The target is the bacterial UPF0102 protein FXF47_03565. The site addressed here by a nanobody spans helix, strand and loop, mixing hydrophobic and charged side chains.

Target sequence: MKNNQDKGSAGEKKALEYLKKNDYKIIDTNFNSKFGEIDIIAEKGENLVFVEVKYRKGNSYGSPLEAITRKKQRTIIKVSRYYLLLNGEKYLKYYIRYDVIGIKGNNLEHIKGAFYE

Starting nanobody: QVQLVESGGRLVQTGGSLRLSCAASGDTFSIRALGWFRQAPGKEREFVAAIMRSLSLTYYADSVAGRFTISRDNAKNTVALQMNSLKPEDTAIYYCAAAVGGGRSTDYDYWGQGTQVTVSS

The two are predicted to dock like this:
């Protein structure tokens, strides 16, 4: 229980450091709503990016995308709609993108445009 | 270059309904949002409704929420404004506008010629 929560927090920190190094501006972390939560909201160029961070077990294989369920994908999309509605037309001209960052040990994989509505 | 052509404006009675349409042509792939604005005589142009390409999110001015519905035609680059429960205060020239991609601006870049809606008491 503690180990999973600590790994999730450490994973989020690694994801944030990676995103900042790659010229993303972090807008929010752990955005909560009555519909669920989003781990990281960031922007780069004309993209508004909603990021799911997955800590992958040592014996996990394959893409981090395979570790995210369709239910979770739908939740993230629903929460992102709520976020956009709260912000009015602030992001009128932005492209919306959903990313997954998978962390396994010291390895990080960033899948841009991992899913869509 | 985007061209916008509105249609459907006419005289209607209070409580009536009217559907406006706007056809977009040209570089329509660059469009990130389509909106409706209106301008009554002697007043500033005001926002009415918008639909974003992203997630097809819709926004409405408080004065029309619940009465007007913006929608986009899947087969064409058209946007419609269904106006129900019309009031004399809705009398205005209605403009279609397009916001095209690029940058952090919230400006609408291209505008139609307008279509007159007149709501009689």
């Amino acid at each position: 229980m503690k180990n999973n929560q600590d790994k999730g927090s450490a994973g989020e920190k690694k994801a944030l450091e990676y995103l900042k190094k790659n010229d993303y501006k972090i807008i929010d972390t752990n955005f909560n709503s009555k519909f669920g939560e989003i781990d990281i909201i960031a922007e780069k160029g004309e993209n508004l990016v909603f990021v799911e961070v997955k800590y992958r077990k040592g014996n996990s294989y394959g893409s981090p995308l395979e570790a995210i369920t369709r239910k979770k994908q739908r939740t993230i999309i629903k929460v992102s709609r709520y976020y956009l509605l709260l912000n009015g037309e602030k992001y009128l001209k932005y492209y919306i993108r959903y990313d997954v960052i998978g962390i396994k040990g010291n390895n990080l994989e960033h899948i841009k445009g991992a899913f869509y509505e | 270059q985007v061209q916008l052509v509105e249609s459907g404006g006419r005289l209607v009675q209070t409580g009536g309904s009217l559907r406006l349409s706007c056809a977009a042509s040209g570089d329509t792939f660059s469009i990130r949002a389509l909106g409706w604005f209106r301008q009554a005589p002697g007043k500033e142009r005001e926002f009415v409704a918008a639909i974003m390409r992203s997630l097809s999110l819709t926004y409405y001015a408080d004065s029309v929420a619940g009465r007007f519905t913006i929608s986009r035609d899947n087969a064409k680059n058209t946007v419609a404004l269904q106006m129900n429960s019309l009031k004399p205060e809705d009398t205005a020239i209605y403009y279609c506008a397009a916001a095209v991609g690029g940058g952090r601006s919230t400006d609408y870049d291209y505008w139609g010629q307008g279509t007159q809606v007149t709501v009689s008491s």

All structures and outcomes below were computed, and none was tested experimentally. Numbering is sequential along each chain, with no antibody scheme, and mutations always refer to the nanobody.

The first step, R104S/T106D, altered CDR3, where R104 formed a salt bridge with target E43 and leaned on target Y94, while T106 made little contact. Predicted binding was reduced. Both new residues formed backbone hydrogen bonds to target K93, but nanobody D107 lost its own, and the exchange may not have repaid the missing salt bridge.

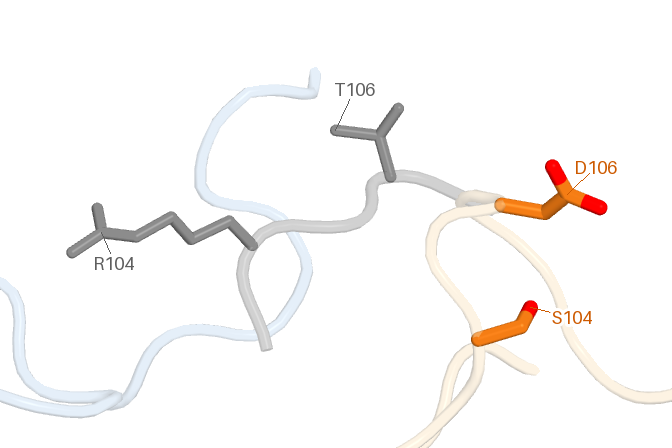
R104S/T106D, with old side chains gray and new ones orange; target residues, otherwise blue, are too distant to appear. Dashes in these pictures mark polar contacts in a single prediction; only those that persist from model to model count as bonds in the text.

Returning to the start, T58I/G101Y/T106V/Y108F changed three peripheral residues along with Y108, which hydrogen-bonded to target E89 and touched target L92. The variant greatly underperformed in silico and could not be placed reliably. Losing the tyrosine hydroxyl was one possible cause.

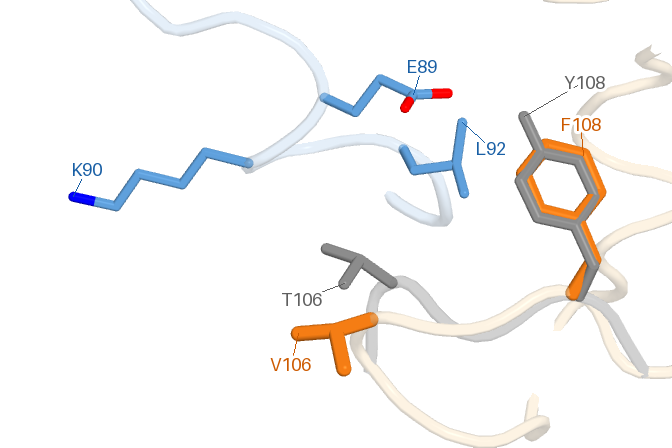
T106V/Y108F beside target E89, K90 and L92.

S54E/L55Y/G103F/S105F involved two loops. S54 touched target I96, L55 met target R81 and E117, S105 rested on target K93, and G103 only grazed the surface. Predicted affinity decreased sharply. No dependable complex emerged, though four larger side chains may have crowded the interface.

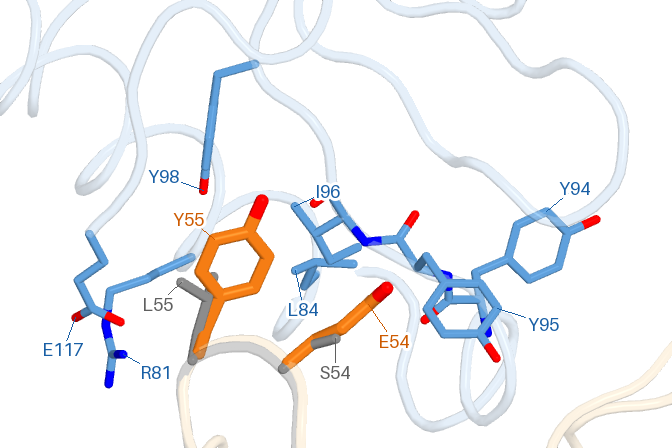
S54E/L55Y near target R81, I96 and E117.

S54V/L55W/R104H/Y108F revisited that CDR2 pair, together with the residues bonded to target E43 and E89. It was computed to be highly unfavorable. The binding geometry was uncertain, but giving up two polar interactions could have contributed.

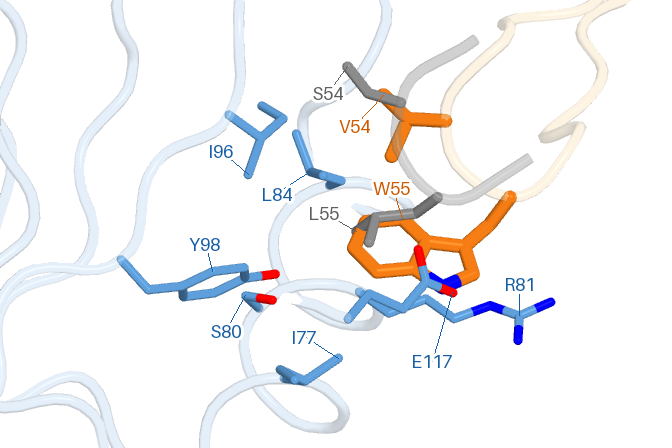
S54V/L55W with target I77, R81, L84 and I96.

Y59T/T106D paired the peripheral CDR3 mutation with removal of a ring that lay across target L85, G88 and E89, its hydroxyl bonded to the target backbone at L84 and G88. Predicted binding was greatly reduced. T59 scarcely reached target L85, D106 stayed marginal, and the bonds to target E43 and E89 disappeared, although nanobody R32 gained a salt bridge to target E46. Threonine was probably too short to stand in for the ring.

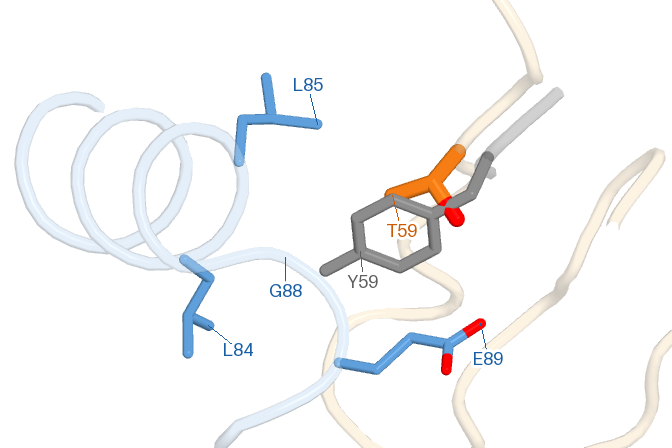
Y59T against target L84, L85, G88 and E89.

In R32G/L55G/G102D/S105Y, the glycines replaced side chains touching target K93 and Y95 (from R32) and target R81 and E117 (from L55). G102 and S105 both lay near target K93. Predicted affinity fell steeply, with no trustworthy placement. Two glycines plausibly cost both packing and loop rigidity.

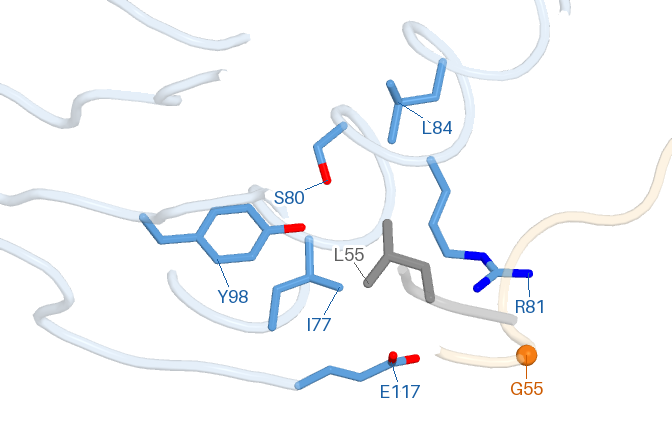
L55G near target I77, R81, L84 and E117.

L57K/T106D put charges at the lightly engaged T106 and at L57, which nestled against target R81, L84 and L85. This pair underperformed badly in silico, leaving the contacts unclear. Lysine would likely be a poor neighbor for two leucines and an arginine.

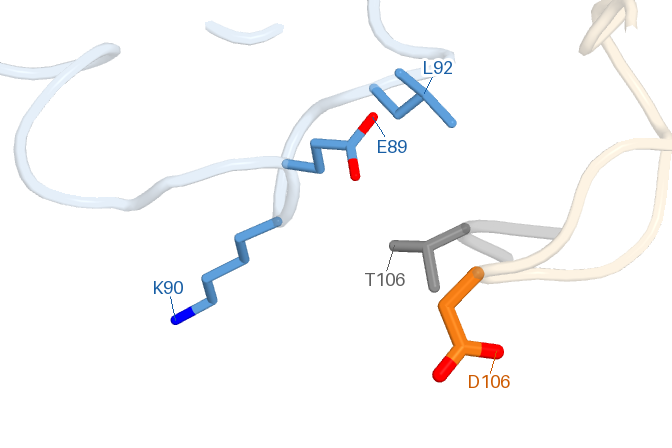
T106D beside target E89, K90 and L92.

Next came L55F/R104S. L55 touched target R81 and E117, with a backbone hydrogen bond to the former, and R104 paired with target E43. Predicted binding was improved, and this variant became the current lead. F55 lacked the hydrogen bond but extended its packing to target I77 and L84, while S104 kept contact with target Y94. The ring's wider hydrophobic coverage probably outweighed the lost salt bridge and the packing given up by nanobody S54 and Y59, although neither mutation was tested alone.

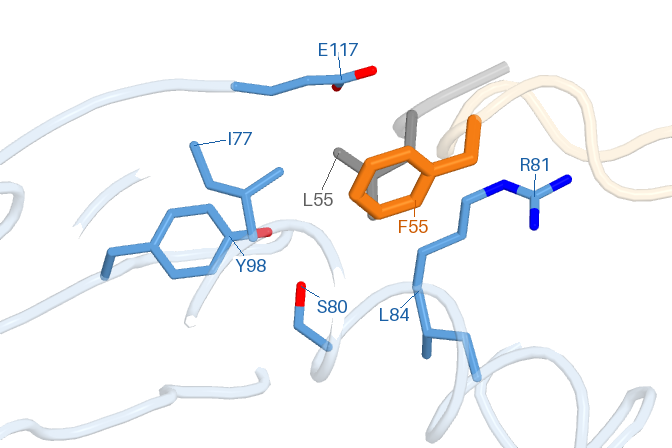
L55F among target I77, R81, L84 and E117.

On this background, Y59G/S105W removed the ring lying over target G88 and E89 and enlarged the serine next to target K93. The combination was computed to be strongly unfavorable. Without a credible model of the complex, a gap at one position and crowding at the other remained conjectures.

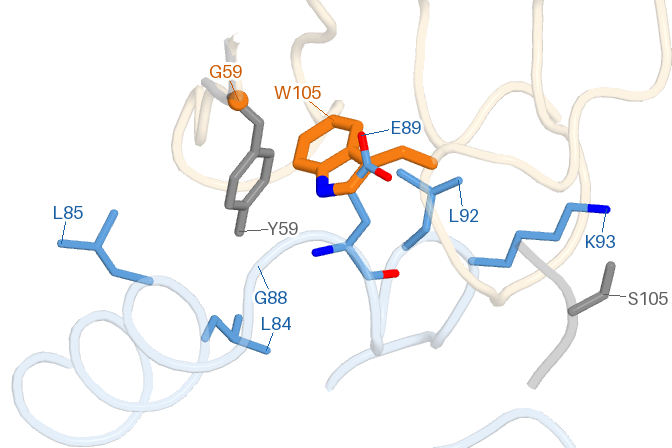
Y59G/S105W with target L85, G88, E89 and K93.

R32E/F55V/G103I/S105A reversed the charge of R32, which touched target K93 and Y95 and bonded to the backbone of target Y94. It also shrank the helix-facing F55 and changed two neighbors of target K93. Predicted affinity decreased markedly, and the pose was unresolved. Valine may have been too small to cover the ring's patch.

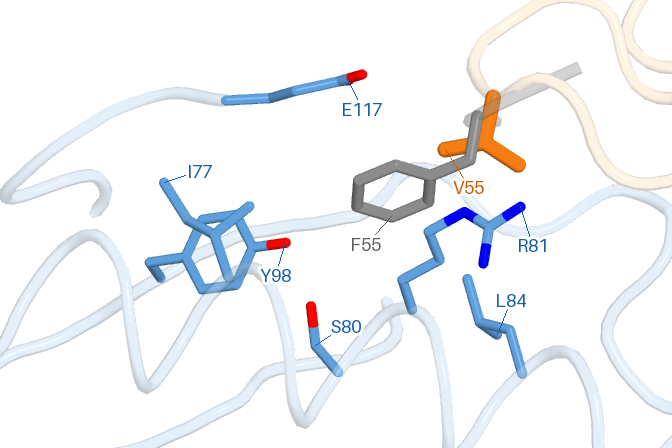
F55V facing target I77, R81, L84 and E117.

F55Y/G102V added a hydroxyl to the ring on target I77 and L84, and a side chain to a glycine that skimmed target E46, K93 and Y95. Predicted binding was much reduced. Y55 left I77 and L84 for target I96 and Y98, hydrogen-bonding to the latter, while V102 met target E46 and Y95. The hydroxyl may have drawn the ring off its hydrophobic patch, a reminder that new contacts can displace more useful ones.

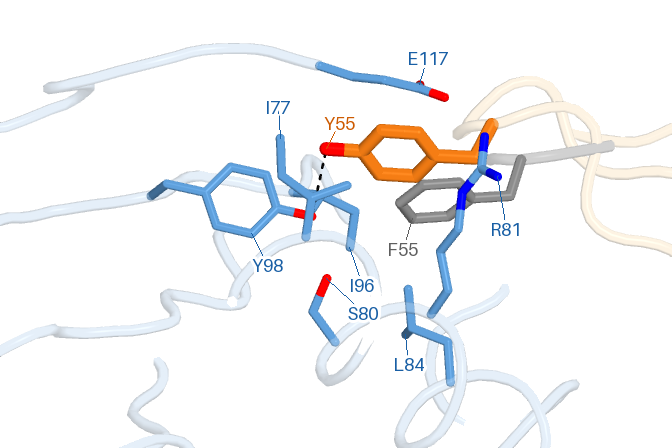
F55Y amid target I77, L84, I96 and Y98.

R32I/A99Y replaced the arginine lying along target K93 to Y95 and the alanine tucked against target L92 and K93. In silico, it underperformed the current lead by a wide margin. No reliable arrangement was found, perhaps because tyrosine needed more room than the alanine's niche offered.

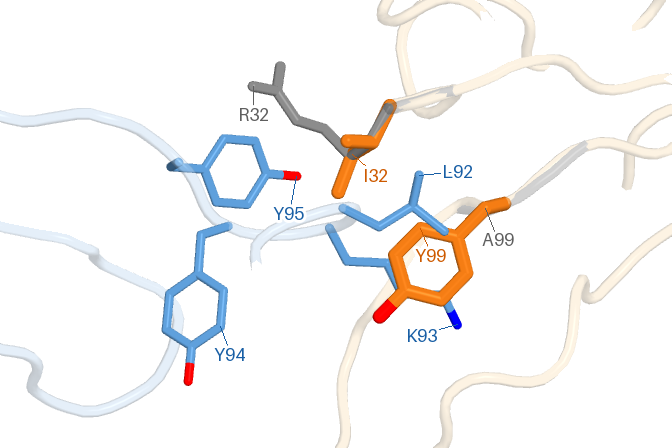
R32I/A99Y alongside target L92, K93, Y94 and Y95.

F55Q/G102W/S105D/D107Q made the helix-facing position polar and altered three residues around target K93, including D107, which had a backbone hydrogen bond to it. The set was computed to be very unfavorable. Its contacts could not be assigned, but glutamine would presumably cover a hydrophobic surface poorly.

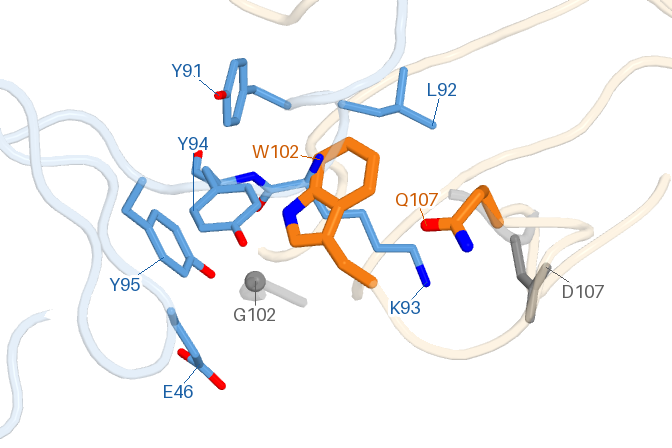
G102W/D107Q near target E46, L92, K93 and Y95.

S104R/S105Y/T106D/D109N stayed within CDR3. The first three positions touched target Y94, K93 and L92, respectively, and D109 formed a salt bridge with that same lysine. Predicted affinity dropped substantially, and the nanobody had no well-defined position. Neutralizing D109 may have been part of the cost.

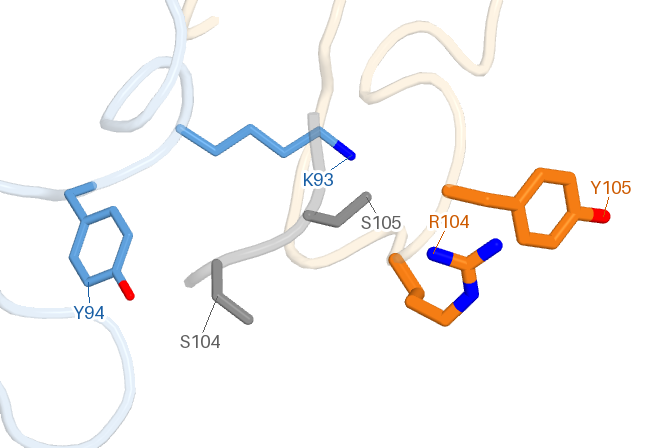
S104R/S105Y next to target K93 and Y94.

M52R/F55L/S104R/T106D restored the starting residues facing the target's helix and its Y94, and charged two positions resting on target L92. The result was a large reduction in predicted binding. R52 hydrogen-bonded to the target backbone at Y91, L92 and Y94, but neither it nor D106 packed against L92, and L55 missed target I77 and L84. The added polar bonds apparently could not replace hydrophobic contact.

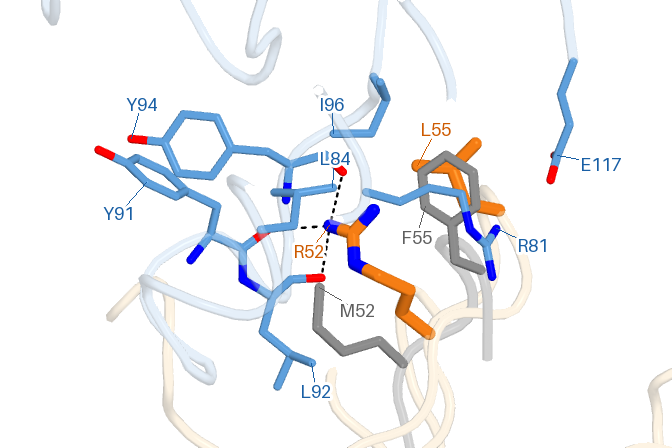
M52R/F55L with target R81, Y91, L92 and Y94.

M52G/F55G/A99F/T106D removed the ring on the target helix and changed three residues surrounding target L92. It too was computed to be far less favorable than the current lead. The complex was too uncertain to interpret, though stripping two hydrophobic side chains from CDR2 was a likely burden.

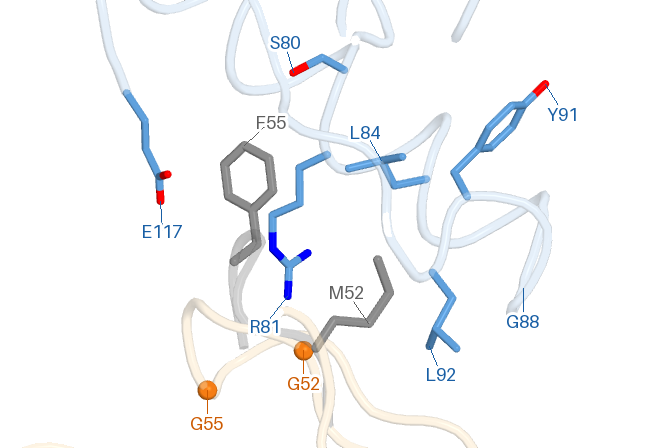
M52G/F55G near target R81, L84 and L92.

A50T/Y59F/S104T/Y108R centered on target E89, which A50 barely reached. Y59 touched that glutamate and bonded to the nearby target backbone, while S104 and Y108 rested on target Y94 and L92, respectively. Predicted affinity increased, making this the current lead. Target E89 gained a hydrogen bond from T50, a salt bridge from R108 and packing from T106. F59 lost the backbone bonds but lay on target L85 and G88, T104 and R108 preserved their predecessors' packing, and S105 hydrogen-bonded to target K93. Giving the carboxylate complementary partners probably helped, although the four mutations were not separated.

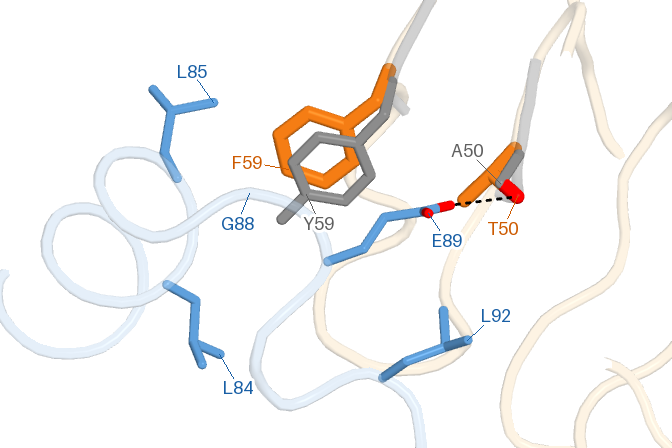
A50T/Y59F beside target L85, G88, E89 and L92.

The best design overall carried A50T/L55F/Y59F/R104T/Y108R. It far outperformed the start in silico, with a confidently modelled interface.

Final nanobody: QVQLVESGGRLVQTGGSLRLSCAASGDTFSIRALGWFRQAPGKEREFVATIMRSFSLTFYADSVAGRFTISRDNAKNTVALQMNSLKPEDTAIYYCAAAVGGGTSTDRDYWGQGTQVTVSS

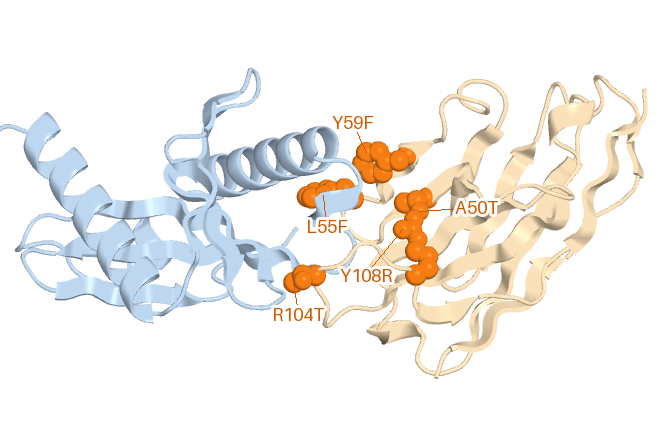
The final complex, with the target pale blue, the nanobody pale orange and side chains that differ from the start as orange spheres.

The predictions favor a binder that covers this target's hydrophobic patches and pairs with the charges beside them. In CDR2, that means F55 against target I77, R81 and L84, with L57 and an aromatic residue at position 59 continuing over target L85 and G88. Target L92 suits the nonpolar surround of nanobody A33, M52 and A99. Target E89 suits a hydrogen-bond donor at position 50 and a positive charge at 108, while target K93 is held by nanobody R32, S105, D107 and the acidic D109. A small polar residue appears sufficient at nanobody position 104.

The predictions disfavored variants that shrank the CDR2 contact residues, charged positions 52 or 57, made position 55 polar, added bulk at 99, 101 to 103 or 105, or carried T106D. Because those mutations always came with others, each is a reason for caution rather than an established individual penalty.